# Reshaping a nanobody against a response regulator

The surface this nanobody covers on its target, a response regulator, is mostly helical. Two stretches of helix mix hydrophobic, polar and charged side chains, with a loop alongside.

Target sequence: MTYTMLIVDDSRVSRLMIRTLVATQRPHWHFLEASNTQEAIDHAIRESIQLAAMDLNTSSIDGFEAARQLHALQDDTKIVLLTANVEQSVRERAQHAQLHFIGKPVTEQTVADMLAIAEG

Starting nanobody: QVQLVESGGGLVQAGGSLRLSCAASGFTGEVWRMEWYRQAPGKEREGLAKITDRGHGTRYADSVKGRFTISRDNAKNTVYLQMNSLKPEDTAVYYCNVIVVGANKNVEEYWGQGTQVTVSA

This is the structural model for those sequences.
């Protein structure tokens, strides 16, 4: 089974860092990138996605709405929300939406956590 | 305005069959996924069967696998649920659920109002 990971973040530097760290540990995975929700949905219309990492911390991306739309298209996709600020209200909302939640900055440990979610 | 109209429900004896229909109209865009759900009194709503346009896949809940068959008629934007070997525990209100992807990639979800199925012993 070929794994495809979608990275949704409006920062090119952030997407590159995430892609590089994951690819080091999973060199055979395929990667898709999106800078906004519309690009993410376009990918989901065209390709099967196993893991999506979505930045929650910008006004240009509503990570919860993006996750809702992605799950409407592909309900098997594992979705991880990434945020620099971990407030209890955000954590509770993610749990109610059955979404995984991981803190930024993205590190080797963050990547290990994402891989455990994707492959568990 | 998008409308989903379920039909085909009713009263049937155990062991019998019913065919539910859900006709979708008034939408712009492409129907991505159609599903059937049911909810019995006092129970949580249960997903039963889904059919997607992409990949032409179907999936069924274990409780109905082998007895129920989902199909669709794209020309009529209609999804069907053929229910065979009905049991009293299949008694519920049955709902149609449709995911539509618009030309601007908006993803919208719609629900029907439901149709009652009652299976007597």
């Amino acid at each position: 089974m070929t794994y495809t990971m979608l990275i949704v973040d409006d920062s090119r530097v952030s997407r590159l860092m995430i892609r590089t760290l994951v690819a080091t540990q999973r060199p055979h995975w395929h990667f898709l990138e999106a800078s906004n929700t519309q690009e993410a949905i376009d990918h989901a219309i065209r390709e099967s996605i196993q893991l999506a990492a979505m930045d929650l911390n910008t006004s240009s991306i509503d990570g919860f709405e993006a996750a809702r739309q992605l799950h409407a298209l592909q309900d098997d996709t594992k979705i991880v929300l990434l945020t620099a600020n971990v407030e209890q209200s955000v954590r509770e909302r993610a749990q109610h939406a059955q979404l995984h939640f991981i803190g930024k900055p993205v590190t080797e440990q963050t990547v290990a956590d994402m891989l455990a979610i994707a492959e568990g | 305005q998008v409308q989903l109209v379920e039909s085909g429900g009713g009263l049937v004896q155990a062991g019998g069959s019913l065919r539910l229909s859900c006709a979708a109209s008034g939408f712009t865009g492409e129907v991505w996924r159609m599903e059937w759900y049911r909810q019995a009194p006092g129970k949580e709503r249960e997903g039963l069967a889904k059919i997607t346009d992409r990949g032409h896949g179907t999936r069924y809940a274990d409780s109905v696998k082998g007895r129920f068959t989902i199909s669709r008629d794209n020309a009529k934007n209609t999804v069907y649920l053929q229910m065979n070997s009905l049991k009293p525990e299949d008694t519920a209100v049955y709902y149609c659920n449709v995911i539509v992807v618009g030309a601007n990639k908006n993803v919208e979800e719609y629900w029907g109002q439901g149709t009652q199925v009652t299976v007597s012993a």

Every structure and every verdict on binding here comes from computation, not experiment. Residues are numbered sequentially along each chain, without an antibody numbering scheme. Each design is built on the best so far, called the parent, and all replacements are in the nanobody.

## N104S + V107S

The starting nanobody has no reliable predicted placement on the target. What do two serines in its CDR3 loop do? The modelled interaction gets weaker. This design cannot be placed either, so no contacts explain the loss.

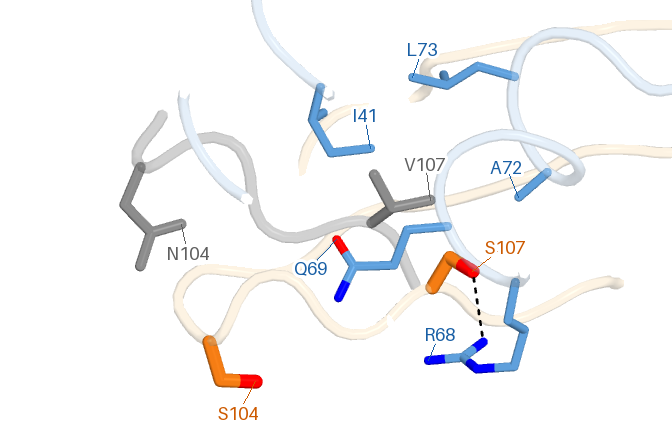
V107S and N104S near target I41, Q69 and L73, with old side chains gray, new ones orange and target residues blue. In every panel, a dashed line is a polar contact in that particular model; the text goes by what most predictions agree on, which may be fewer bonds.

## G102Y + N106Y

Neither G102 nor N106 has contacts we can trust. How do tyrosines fare at these CDR3 positions? This design is expected to be a stronger binder and becomes the parent. It settles onto the target with Y106 against Q69, while Y102 finds no lasting partner. That suggests Y106 matters more, though losing a flexible glycine could also help.

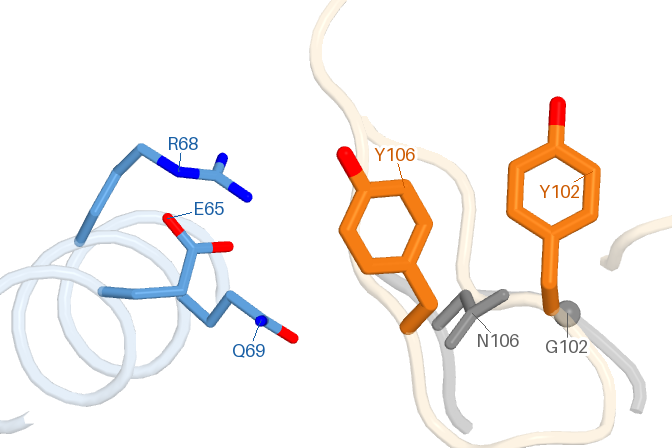
N106Y and G102Y, with target E65, R68 and Q69.

## R54F + Y106H + V107I

R54, in CDR2, grazes target I45, and Y106 rests on Q69. V107 lies against target Q69 and L73, with backbone hydrogen bonds to R68 and Q69. What if all three change? The modelled interaction gets much weaker, and the placement becomes uncertain. Isoleucine's extra carbon may disturb those hydrogen bonds, but its effect is not isolated.

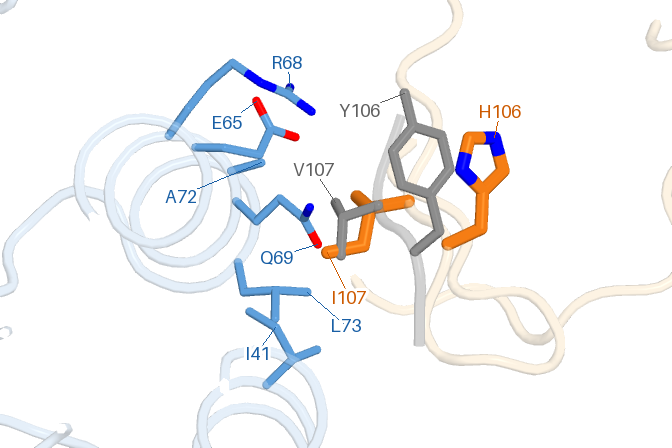
V107I and Y106H beside target R68, Q69 and L73.

## R54S + I99V + K105R

R54 brushes target I45. In CDR3, I99 touches target A72, while K105 lies along Q38, I41 and D42, forming a salt bridge with the last. Does replacing them matter? The modelled interaction stays about the same, so the parent remains. V99 and R105 keep the old contacts, and S54 has no steady partner. R105 also reaches target I45 but nears the positive R46, perhaps cancelling a gain.

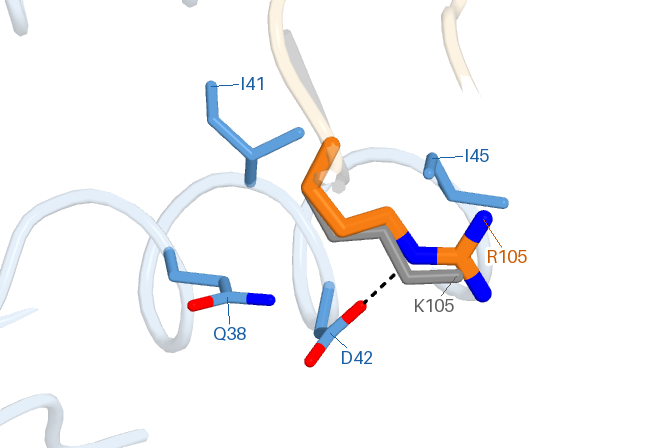
K105R with target Q38, I41, D42 and I45.

## R54G + V101A

Both R54 and CDR3's V101 skim target I45, and V101 also skims L73. What happens when they shrink? A much weaker binder is expected, with no dependable pose. Such light contacts hardly explain this, although glycine might loosen CDR2.

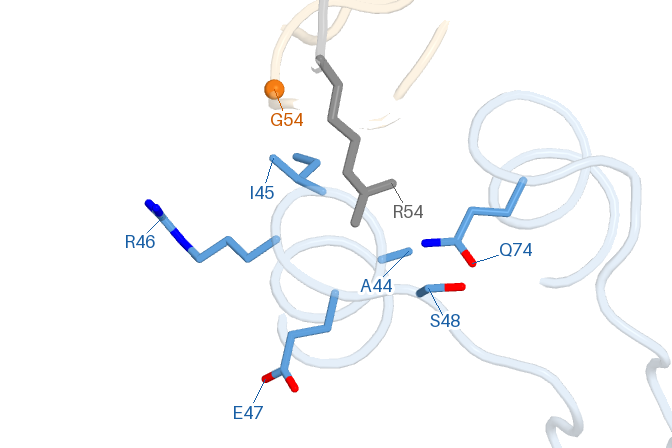
R54G near target I45, R46 and E47.

## I99V + V100I + K105R

I99 meets target A72, K105 pairs with D42, and V100 has no regular contact. How does this conservative trio do? The modelled interaction gets stronger, and all three replacements carry forward. V99 keeps target A72, R105 keeps the salt bridge and adds I45, and R54 now packs against I45 too. The earlier design with V99 and R105 made no headway, so keeping R54, adding I100 or both probably makes the difference.

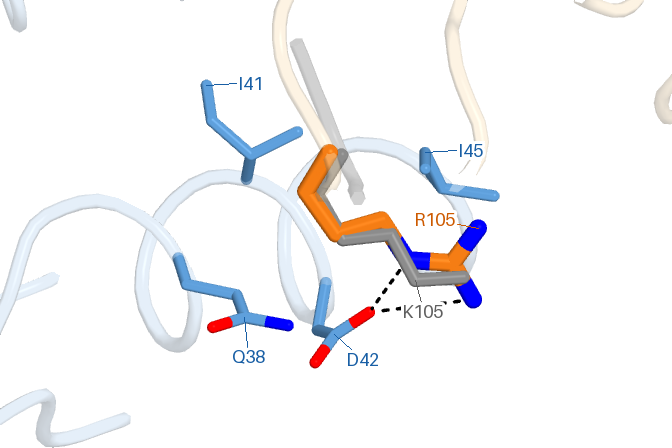
K105R alongside target Q38, I41, D42 and I45.

## V99L + Y106L + V107Y

V99 sits on target A72, Y106 on Q69, and V107 among I41, Q69 and L73. What comes of enlarging both valines and trimming the tyrosine? The modelled interaction gets far weaker, leaving no clear pose. The valine sites may lack room for larger groups.

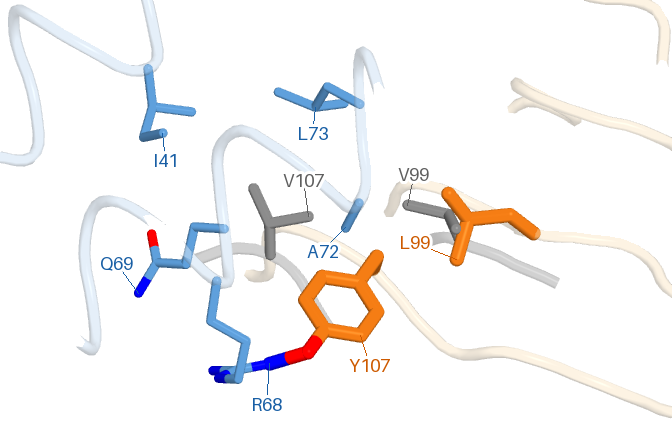
V107Y and V99L with target I41, A72 and L73.

## V99F + V107E + E108D

V99 and V107 cover target A72 and L73, while neighboring E108 forms a salt bridge with R68. How do a ring, a new charge and a shorter acid fare? The design is expected to be a much weaker binder and cannot be placed reliably. Burying glutamate among hydrophobic residues is one plausible cost.

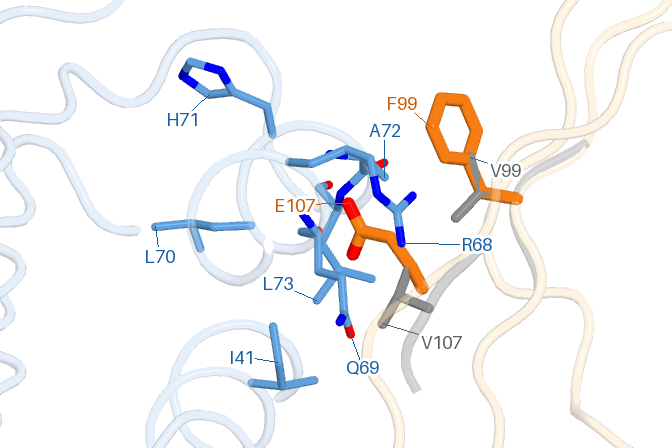
V107E and V99F, laid onto the parent's pose, near target I41, A72 and L73.

## R105Q + Y106L + V107L

R105 pairs with target D42, and Y106 and V107 share Q69. What do a glutamine and two leucines offer? The modelled interaction gets much weaker, with no settled arrangement. Neutral glutamine cannot form the salt bridge, which may be part of the reason.

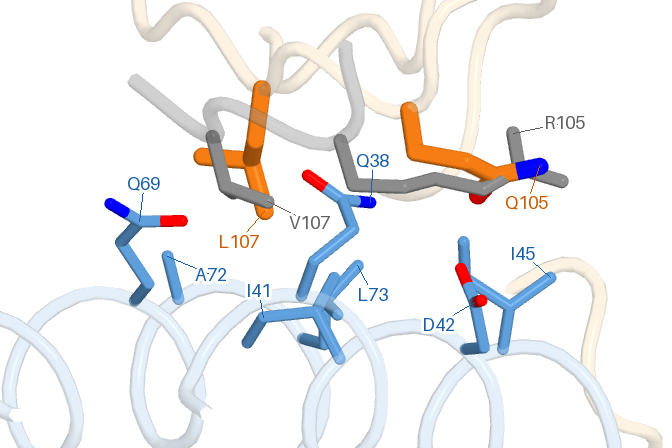
R105Q and V107L with target I41, D42, Q69 and L73.

## R105D + E109D

R105 faces target D42, while E109, further along CDR3, only brushes R68. What if both become aspartate? A far weaker binder is expected, and its position is unresolved. D105 would probably repel the acid that arginine attracted.

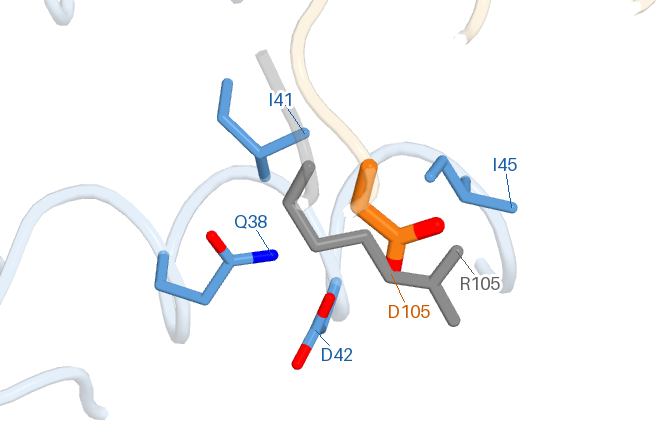
R105D beside target Q38, I41, D42 and I45.

## R54F + Y106M + V107I

R54 leans on target I45, Y106 on Q69, and V107 on I41, Q69 and L73. How does a more hydrophobic set do? The modelled interaction gets much weaker and loses its defined pose. Both designs with R54F and V107I fare this way, hinting that at least one fits poorly.

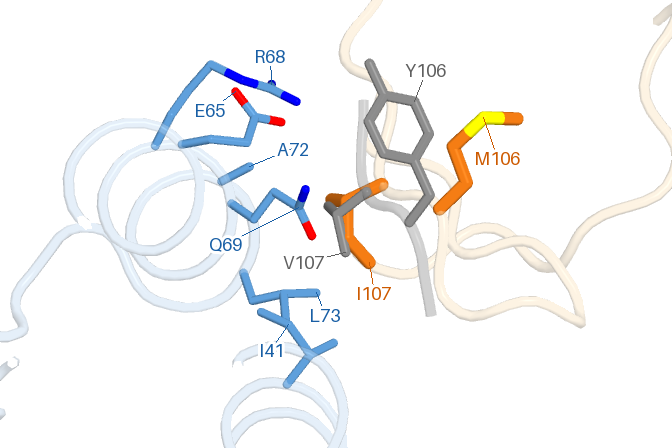
V107I and Y106M near target I41, R68 and Q69.

## K50R + N104D + Y106P

K50, in CDR2, forms a salt bridge with target D75, N104 grazes Q38, and Y106 touches Q69. What follows when these change? Predicted binding is essentially unchanged, and the parent stays. R50 keeps the bridge and P106 still meets Q69, which may explain the tolerance. However, D104 has no steady contact, R54 stops packing against target I45, and R105 leaves Q38 and I41.

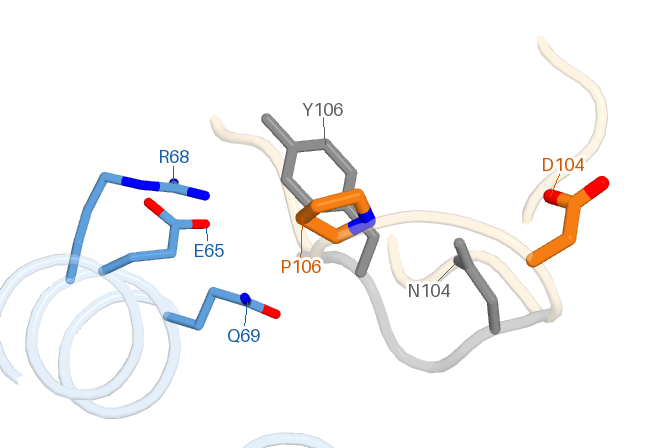
Y106P and N104D, with target E65, R68 and Q69.

## T52I + R54D + R105Y

T52, in CDR2, has no consistent partner, whereas R54 and R105 both touch target I45 and R105 pairs with D42. What is the effect of replacing all three? The design is expected to be a much weaker binder, with no trustworthy placement. Losing the salt bridge is again a likely contributor.

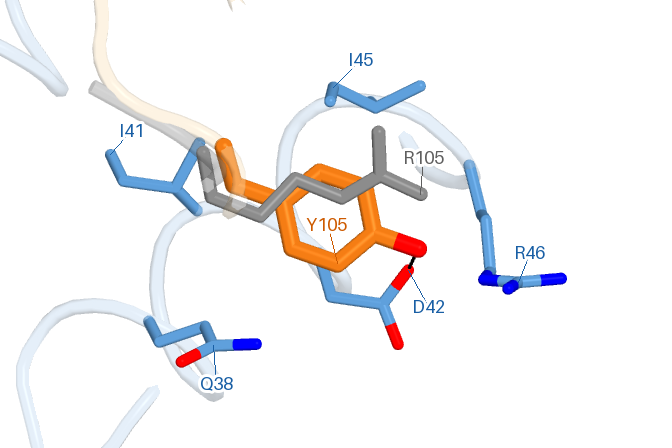
R105Y with target D42, I45 and R46.

## R54S + Y106E + E109G

These positions meet target I45, Q69 and, faintly, R68. How do smaller side chains fare? The modelled interaction gets far weaker, and no convincing pose emerges. E106 might be repelled by target E65, or glycine might slacken CDR3.

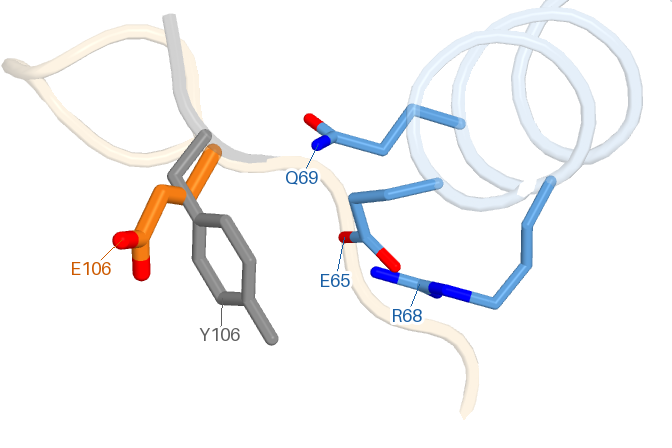
Y106E beside target E65, R68 and Q69.

## E30F + K50R + T52N

E30, in CDR1, and T52 make no sustained contact, while K50 pairs with target D75. What do these replacements outside CDR3 bring? The modelled interaction gets much stronger, making this the parent. F30 packs against target I45, R50 retains the salt bridge, and N52 has no steady partner. A ring covering hydrophobic isoleucine is the likeliest explanation, though E30F is not tested alone.

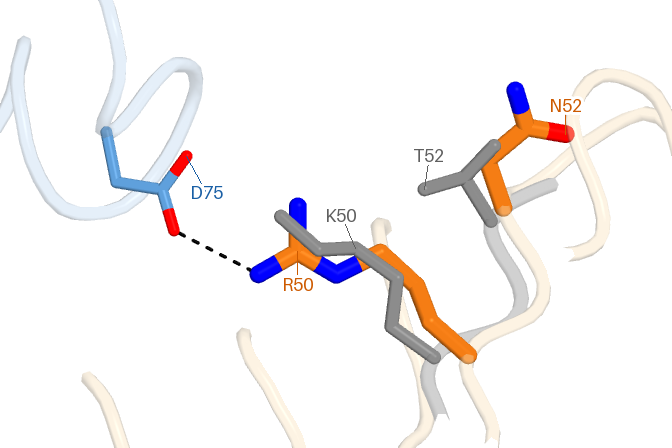
K50R and T52N with target D75.

## F30R + N52D + Y106P

F30 covers target I45 and N52 lacks a partner. Y106 touches target Q69 and now hydrogen-bonds to R68. What do two charges and a proline do? A weaker binder is expected. R30 only skims I45, and R105 loses its D42 salt bridge and its packing on Q38 and I41. These losses apparently outweigh new contacts from nanobody R59 to target D76 and from V101 to target I45.

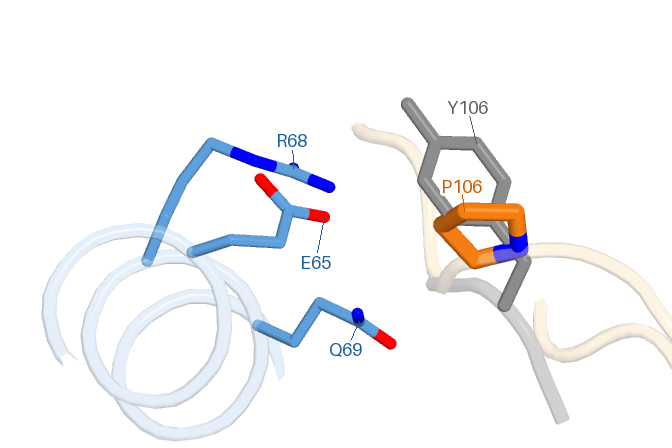
Y106P near target E65, R68 and Q69.

## F30R + N52K + Y106R

With F30 on target I45, N52 unengaged and Y106 on R68 and Q69, what if all three turn positive? The modelled interaction gets weaker. R30, K52 and R106 merely brush target I45, L73 and Q69, respectively. Nanobody R33 trades its hydrogen bond to target L73's backbone for a salt bridge with D75, and nanobody R59 pairs with D75 and D76. The added charge pairs seem not to repay the lost packing.

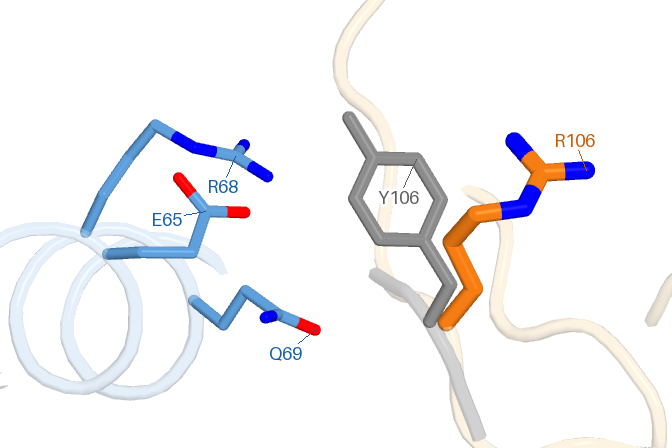
Y106R with target E65, R68 and Q69.

## F30R + Y106P

What if N52 stays, and only the rings touching target I45, R68 and Q69 change? This design is expected to be a weaker binder. R30 scarcely reaches I45, P106 keeps Q69 without the R68 hydrogen bond, and R105 again loses Q38, I41 and its salt bridge. Since proline was tolerated earlier, losing F30 may be the larger cost.

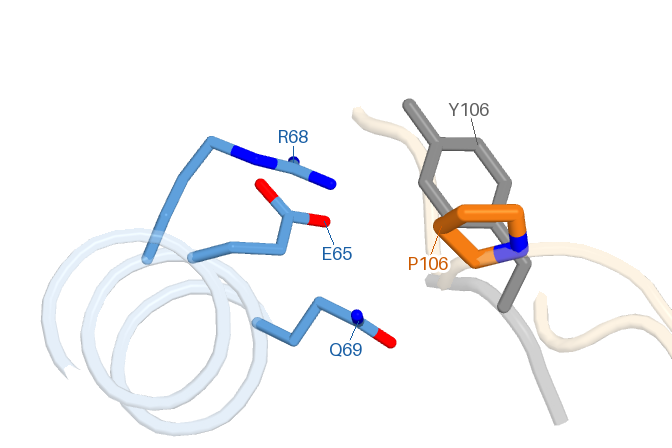
Y106P alongside target E65, R68 and Q69.

## What this target wants

The best design comes from E30F + K50R + T52N and also inherits I99V + V100I + G102Y + K105R + N106Y. It is expected to be a much stronger binder than the start, though its interface is predicted with only moderate confidence.

Final sequence: QVQLVESGGGLVQAGGSLRLSCAASGFTGFVWRMEWYRQAPGKEREGLARINDRGHGTRYADSVKGRFTISRDNAKNTVYLQMNSLKPEDTAVYYCNVVIVYANRYVEEYWGQGTQVTVSA

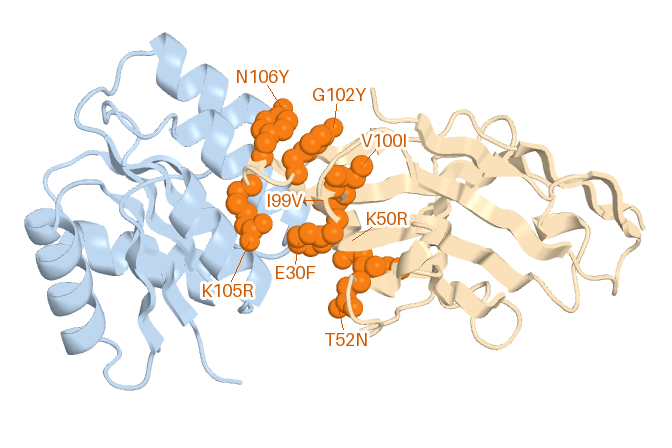
The whole final complex, with the target pale blue, the nanobody pale orange and side chains that differ from the start as orange spheres.

The predictions favor hydrophobic cover for the target's helices: aromatic F30 on I45, W32 on I45 and L73, and compact valines at 99 and 107 against A72 and the I41, Q69 and L73 cluster, respectively. Hydrogen bonds accompany this packing. Nanobody W32 and R33 reach the target's backbone, V107 makes backbone bonds with R68 and Q69, and Y106 bonds to R68 while resting on Q69.

Around that center, the models favor matched charges, with nanobody R105, R50 and E108 opposite target D42, D75 and R68. They disfavor designs that remove the positive charge at 105, replace V107 or swap F30 for arginine, and proline at 106 consistently comes with looser R105 packing. Because the replacements all came in groups, these warnings describe patterns across designs rather than isolated effects.